A binder for the Immunity protein 35 domain-containing protein from Streptosporangiales faces a chemically mixed site. Strands and loops present acidic and basic side chains, aromatic rings and exposed backbone groups close together, so an antibody must find partners for polar atoms while covering the nonpolar surface beside them.

Target sequence: MTATPREQSRTYLLGKLARELELRGINVELHINPTSLRVIVSGSAAETVECVDAADGWFYCWSWGDIVESADDPSAAADRILRSFGTPMPPPRPSLD

Starting antibody Fv: VH: QVQLQESGPGLVKPSETLSLTCTVSGFSISDDYWHWVRQAPGKGLEWLGVINDSGRARYNTPFTSRLTISVDTSKNQFSLKLSSVTAADTAVYYCARMRHSQSPHWGQGTLVTVSS VL: EIVLTQSPDFQSVTPKEKVTITCRASQSIITFLHWYQQKPDQSPKLLIKHTTNLESGIPSRFSGSGSGTDFTLTINSLEAEDAATYYCQQNHGKQLTFGQGTKLEIK

The predicted pose of the binder on its target:
Amino acid sequence: MTATPREQSRTYLLGKLARELELRGINVELHINPTSLRVIVSGSAAETVECVDAADGWFYCWSWGDIVESADDPSAAADRILRSFGTPMPPPRPSLD
Amino acid sequence: QVQLQESGPGLVKPSETLSLTCTVSGFSISDDYWHWVRQAPGKGLEWLGVINDSGRARYNTPFTSRLTISVDTSKNQFSLKLSSVTAADTAVYYCARMRHSQSPHWGQGTLVTVSS
Amino acid sequence: EIVLTQSPDFQSVTPKEKVTITCRASQSIITFLHWYQQKPDQSPKLLIKHTTNLESGIPSRFSGSGSGTDFTLTINSLEAEDAATYYCQQNHGKQLTFGQGTKLEIK
């Protein structure tokens, strides 16, 4: 069974972003079913990017919410992802036990 | 099939720390995003925060000083600690699996009452 | 923070009538708006994702529309089982937010 046209498009667009990130020295893993892109920051830190078919076109998004960029511009998306690593997400807060 | 179950004390005294655990079964916690949402009696849904399997978390702004979400991948669990609670923190607490491209999964919810 | 404002807060409705619930966002969320149904003592249940995408197993009488800041959930022919509270939810910004809820009751 081949992937649906929508899933094929998702894989294609995330593949383009993966190439742009690799060119910038960022390690990534493309996961299938459903297709998503795991972006490996430094060490063990990782975040997942998805490609969402919105009414106005395809968008790269962090899996929990934030829009990264229109999928029309994988290079701009990669630049935004790289800049977000320069301002990393907050680490987990220490336990209050 | 994926199931999420909240557990923890149902009664917490004011000024103490509310502590809950969500146990995930039927699915690995890896490669996914795990949320806490609460609902005060008779009120609407309020998102608290999210954590991924590598321990990176985001918190709803009003809670950034009091809330800690953590993950234990070896136990397939994630947890919530909310410090310095008041009666306003009385709510049903839900754990949930949510991300853009997939159908969400919600726990059944657990009522936590903050009372002397 | 993106505020979602639903209208109405409460509506008493007759079975088989068309019901419309609106959700207005304080700033554009494109189409990153989702609709949940919640019955008493139950967890929220996703009905519609990304404005128009009906979830598997949800009856076709439910539909969604809109973009930008103005969104609508429609129940084309209300059934008794549709008595519930409905929430819109967005995940366009850095914080997920829910609307305040719309409670539907059967007349």

All structures and outcomes here are computed predictions, not measurements. Binder residues carry the prefix H: or L: for the heavy or light chain, target residues carry none, and numbering runs sequentially along each chain. Each variant makes one swap in the baseline, the best design so far, and is compared with it.

H:Ser54Arg is predicted to weaken binding. In CDR-H2, the serine forms a hydrogen bond to the backbone of the target's Ala46, whereas the arginine variant cannot be placed with confidence. A long, charged side chain may suit this spot poorly, but there are no reliable new contacts to show why. The starting design remains the baseline.

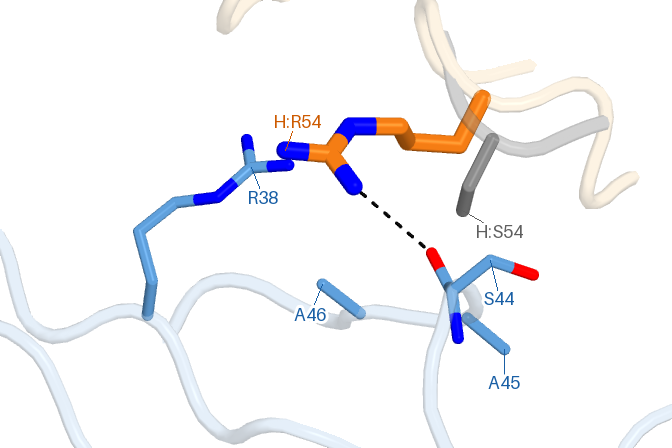
H:Ser54Arg beside Arg38, Ser44, Ala45 and Ala46, with the old side chain in gray, the new one in orange and target residues in blue. Throughout, dashed lines are the polar contacts of just the one model drawn; the discussion ignores those that don't recur across predictions.

L:Ile30Val has no appreciable effect on predicted binding. The CDR-L1 isoleucine rests against Asp56 and Phe59, while valine, one carbon smaller, meets Ile67 instead. One packing arrangement seems to substitute for the other, and the baseline keeps isoleucine.

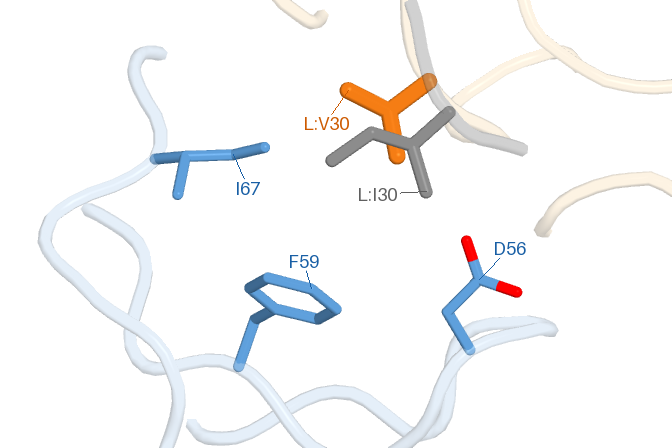
L:Ile30Val with the target's Asp56, Phe59 and Ile67.

Applied to this binder, H:Tyr33Gly is predicted to be beneficial for binding. The CDR-H1 tyrosine hydrogen-bonds to Glu47 and the Thr48 backbone and lies against Thr48, Ser63 and Trp64. Glycine only grazes Trp64, but H:Asp32 and H:His35 now reach that residue. H:Asp32 also comes close to the like-charged Glu47, and H:His100 loses its packing against Ser63. Removing the ring may let the loop settle differently around Trp64, although the contacts alone do not explain a net gain. Glycine enters the baseline.

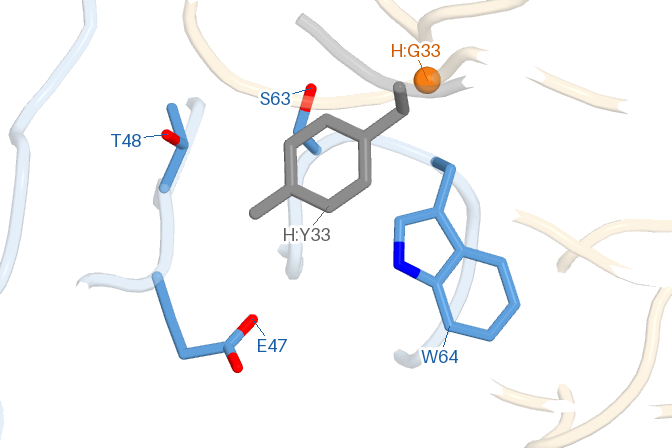
H:Tyr33Gly with the target's Glu47, Thr48, Ser63 and Trp64.

The complex bearing H:Arg56His is predicted to be looser than that of the baseline. This CDR-H2 arginine forms a salt bridge with Glu47 and touches Met89. Histidine still meets Glu47 and hydrogen-bonds to it, but, being shorter and mostly neutral, is probably a poor substitute for a full positive charge. A hydrogen bond from the H:Thr64 backbone to Arg93 also disappears. Arginine stays.

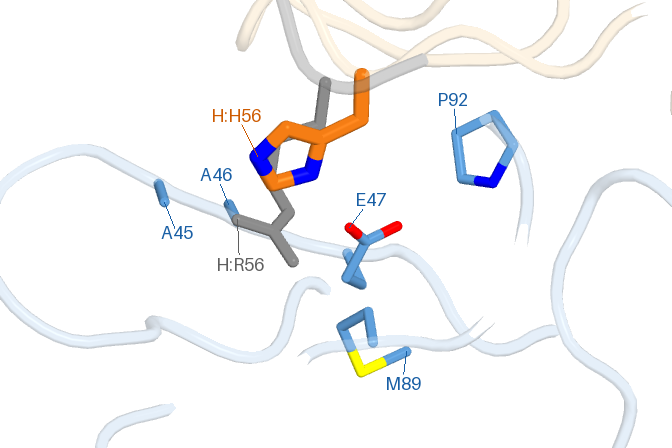
H:Arg56His with the target's Ala45, Ala46, Glu47, Met89 and Pro92.

The L:Asn91His variant's computed affinity decreases. Asparagine in CDR-L3 sits against Gly65; histidine keeps that contact and adds hydrogen bonds to the backbone of Trp64 and Gly65. Meanwhile, H:His35 loses its contact with Trp64. The larger ring may disturb packing where the two antibody chains meet the same target loop, so extra hydrogen bonds need not mean a better interface. The swap is set aside.

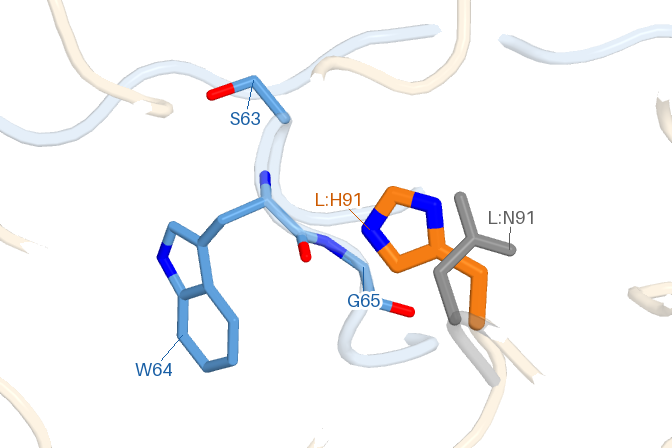
L:Asn91His with the target's Ser63, Trp64 and Gly65.

As for H:Asp32Arg, the binder is predicted to end up binding far worse. The CDR-H1 aspartate lies against Ser63 and Trp64, with the negative Glu47 nearby. Reversing its charge looks attractive on paper, yet the arginine variant has no dependable modelled arrangement. Fit within the loop may matter more here than relief of charge repulsion. Aspartate is retained.

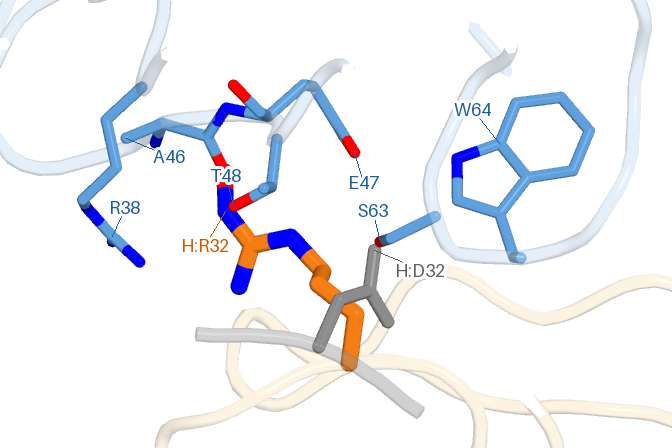
H:Asp32Arg with the target's Arg38, Glu47, Ser63 and Trp64.

H:Ser54Val pushes predicted binding upward. In this baseline, serine touches Ala45 and hydrogen-bonds to the Ala46 backbone; valine instead packs against Ser44 and Ala46. Elsewhere, H:Arg56 gains contact with Phe85 and H:Arg99 with Pro34, while the H:Thr64 backbone loses its bond to Arg93. A compact nonpolar group plausibly gains more by covering these small residues than a hydroxyl gains from a bond for which water competes. Valine joins H:Gly33 in the baseline.

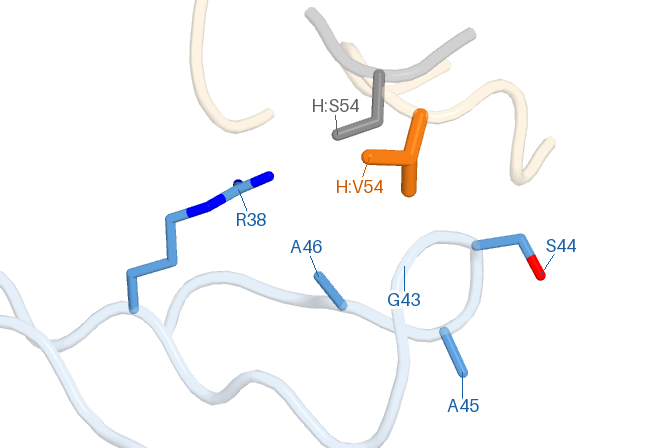
H:Ser54Val with the target's Arg38, Gly43, Ser44, Ala45 and Ala46.

H:Gly33Tyr leaves predicted binding about the same. In place of glycine's glancing contact with Trp64, tyrosine recovers its hydrogen bonds to Glu47 and the Thr48 backbone and its packing against Thr48, Ser63 and Trp64. H:His100 again packs against Ser63, H:Asp32 is no longer close to Glu47, and H:Arg99 loses Pro34. With H:Val54 present, the two arrangements appear comparable, which suggests that glycine's earlier advantage depends on context. The baseline keeps glycine.

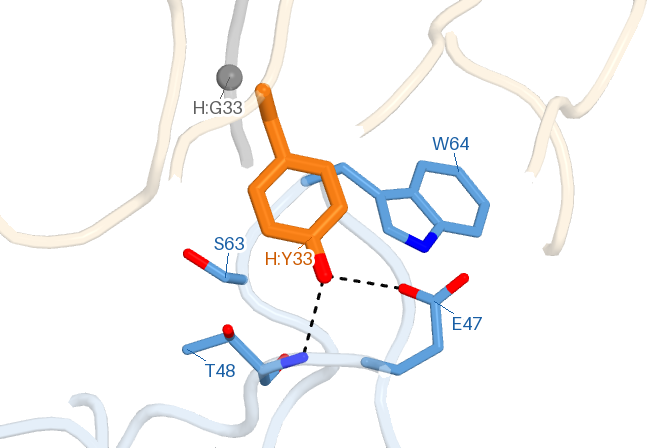
H:Gly33Tyr with the target's Glu47, Thr48, Ser63 and Trp64.

In this binder, H:Gly33Arg is predicted to be strongly detrimental. Glycine makes only marginal contact with Trp64, and with arginine the binding geometry becomes uncertain. Since tyrosine fits, bulk alone is an unlikely cause; arginine's charge or shape may be responsible. Glycine is again retained.

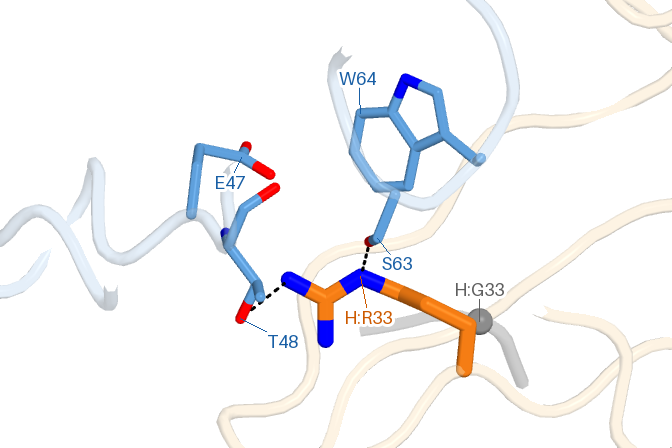
H:Gly33Arg with the target's Glu47, Thr48, Ser63 and Trp64.

The complex bearing H:His100Ala is expected to be about as tight as that of the baseline. This CDR-H3 histidine contacts Val52, Cys61 and Gly65, hydrogen-bonds to the Gly65 backbone and pairs its own backbone with that of Ser63. Alanine preserves only the Ser63 bond. H:Ser101 gains packing against Glu50 and L:Asn53 a bond to the target's Asp53 backbone, while H:Asp31 loses its bond to His31 and H:Val54 leaves Ser44 and Ala46. Either the main chain does much of the work here or the changes offset one another. Histidine stays.

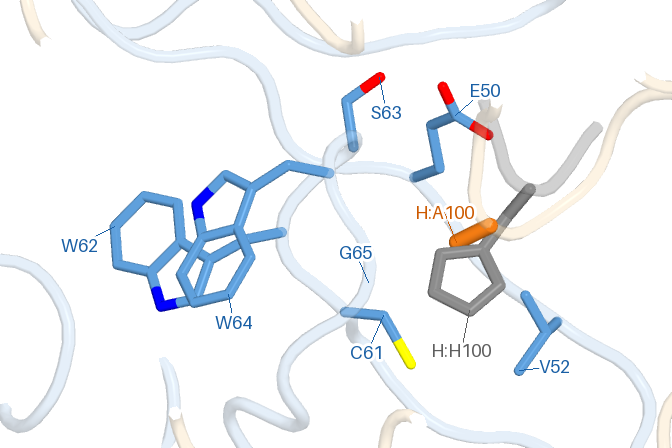
H:His100Ala with the target's Glu50, Val52, Cys61, Ser63 and Gly65.

The H:Arg56Gly variant's modelled affinity falls sharply. In the baseline, arginine combines its Glu47 salt bridge with packing against Ala45, Glu47 and Phe85. Glycine holds no lasting contact, the binder shifts on the target, and H:Val54 loses Ser44. Together with the histidine result, this suggests that both the charge and the long side chain help position CDR-H2. The baseline is unchanged.

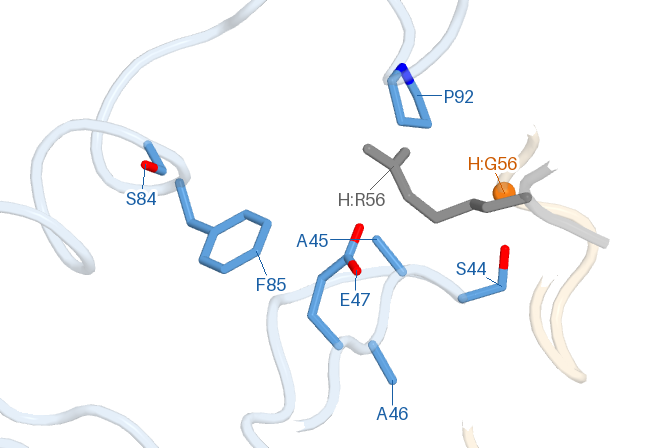
H:Arg56Gly with the target's Ser44, Ala45, Glu47 and Phe85.

With H:Arg58Gly, the binder is expected to end up binding worse. This CDR-H2 arginine also forms a salt bridge with Glu47, and it leans on Trp64. Glycine sustains neither interaction, and L:Thr31 loses its hydrogen bond to the Ala55 backbone. The penalty is smaller than for glycine at H:56, suggesting a useful but less central role. Arginine is kept.

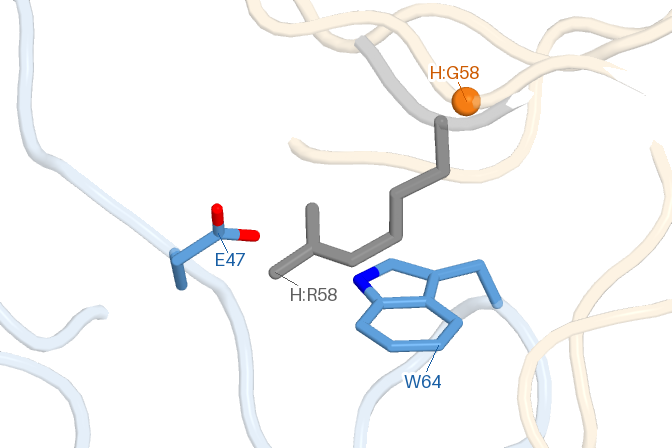
H:Arg58Gly with the target's Glu47 and Trp64.

L:Gly93Lys pushes computed binding downward. Both residues merely brush Asp66 from CDR-L3, so the added positive charge yields no salt bridge. Across the interface, H:Val54 loses Ser44 and Ala46, and H:Arg56 loses Phe85. The cost may therefore be indirect, arising from how the whole Fv sits. Glycine remains.

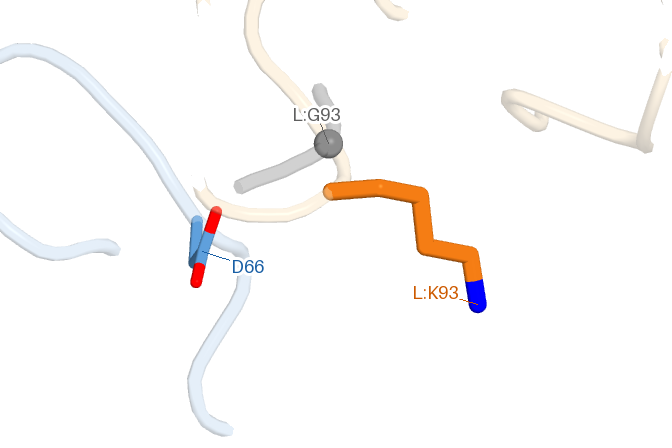
L:Gly93Lys with the target's Asp66.

H:Asp32Tyr greatly weakens predicted binding. The swap removes the negative charge near Glu47 but also gives up packing against Trp64, and the tyrosine only skims Pro34. Hydrogen bonds from H:Asp31 to His31 and from H:Arg99 to Ser63 vanish as well. Since arginine also fares badly, this position probably needs a short side chain. Aspartate stays in the baseline.

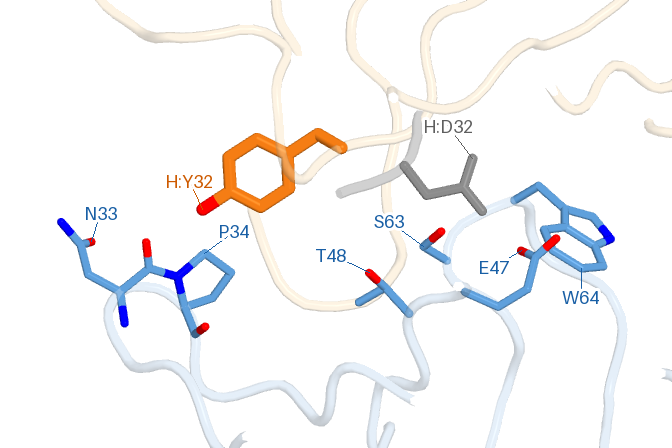
H:Asp32Tyr with the target's Pro34, Glu47, Ser63 and Trp64.

Applied to the baseline, H:Val54Asn is predicted to be highly detrimental. Valine's packing against Ser44 and Ala46 gives way to faint contacts with Arg38 and Ala46. H:Asn52 loses its hydrogen bond to the Ala46 backbone, H:Arg56 its packing against Glu47, and H:Arg99 its bond to Ser63. An amide is costly to remove from water without a hydrogen-bonding partner, which may explain why it cannot replace the similarly sized valine. The swap is not kept.

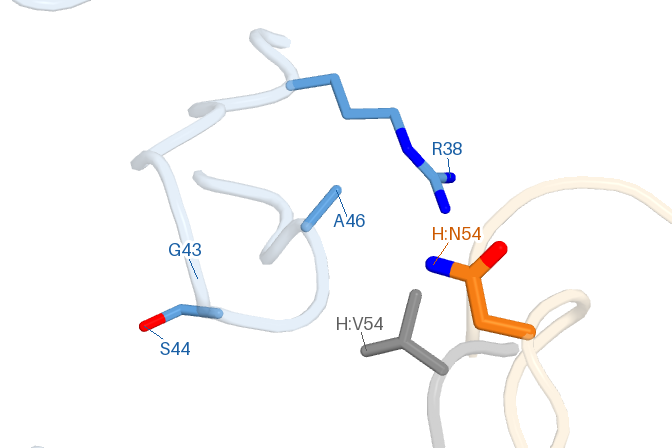
H:Val54Asn with the target's Arg38, Gly43, Ser44 and Ala46.

The complex bearing L:Asn91Ser is predicted to be tighter than that of the baseline. Asparagine's contact with Gly65 is replaced by a hydrogen bond between the backbones of the serine and Asp66, and L:His92 gains a similar bond with Ile67. H:His100 trades its bond to the Gly65 backbone for one to the Trp62 backbone and packs against Ser63, while L:Thr31 loses its bond to Ala55. A smaller side chain probably lets CDR-L3 approach closely enough to pair main chains, consistent with the poorer result for histidine. Serine is carried forward.

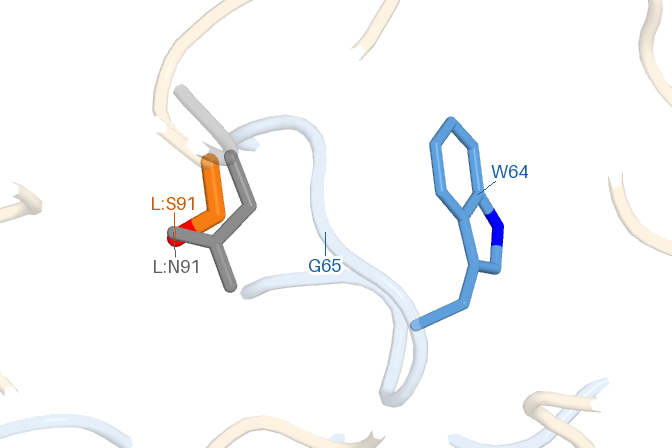
L:Asn91Ser with the target's Trp64 and Gly65.

The best design of the series is H:Tyr33Gly + H:Ser54Val + L:Asn91Ser. It is predicted to bind far better than the starting Fv, and its interface is modelled with confidence.

Final sequence: VH: QVQLQESGPGLVKPSETLSLTCTVSGFSISDDGWHWVRQAPGKGLEWLGVINDVGRARYNTPFTSRLTISVDTSKNQFSLKLSSVTAADTAVYYCARMRHSQSPHWGQGTLVTVSS VL: EIVLTQSPDFQSVTPKEKVTITCRASQSIITFLHWYQQKPDQSPKLLIKHTTNLESGIPSRFSGSGSGTDFTLTINSLEAEDAATYYCQQSHGKQLTFGQGTKLEIK

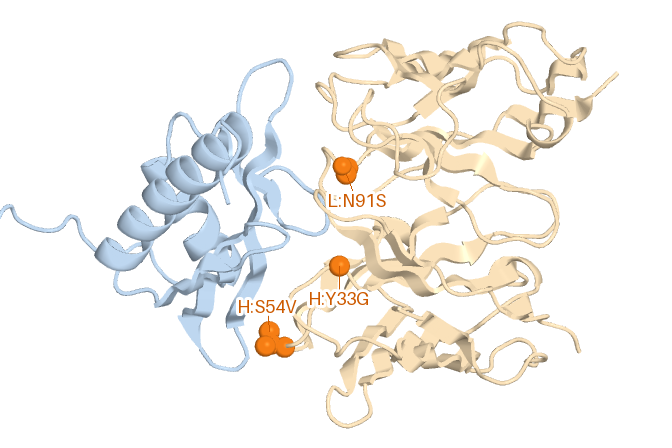
The whole final complex, with the target in pale blue, the binder in pale orange and the side chains that differ from the start as orange spheres.

For this target, the predictions favor arginines at H:56 and H:58, especially the former, to pair with Glu47 while packing against Phe85 and Trp64 respectively. They prefer compact, nonpolar valine at H:54, short aspartate at H:32 despite the neighboring acid, and small serine at L:91, where the binder's backbone meets the target's. Glycine and tyrosine are comparable at H:33 once H:Val54 is present, and valine at L:30 or alanine at H:100 is tolerated.

Other modelled contacts complete the interface, though no swap tests them. H:Asp31 and H:Asp53 pair with Arg38, and H:Arg99 with Glu50. H:His35, H:Trp47, H:Val50 and L:Leu96 gather around Trp64, while L:Phe32 covers the nonpolar patch of Val52, Ala54, Phe59, Cys61 and Ile67.

The predictions argue against large side chains at H:32, arginine at H:33, arginine or asparagine at H:54, histidine at L:91 and lysine at L:93. Overall, they favor preserving the established salt bridges and fitting closely to the target's backbone over adding a positive charge simply because an acid lies nearby.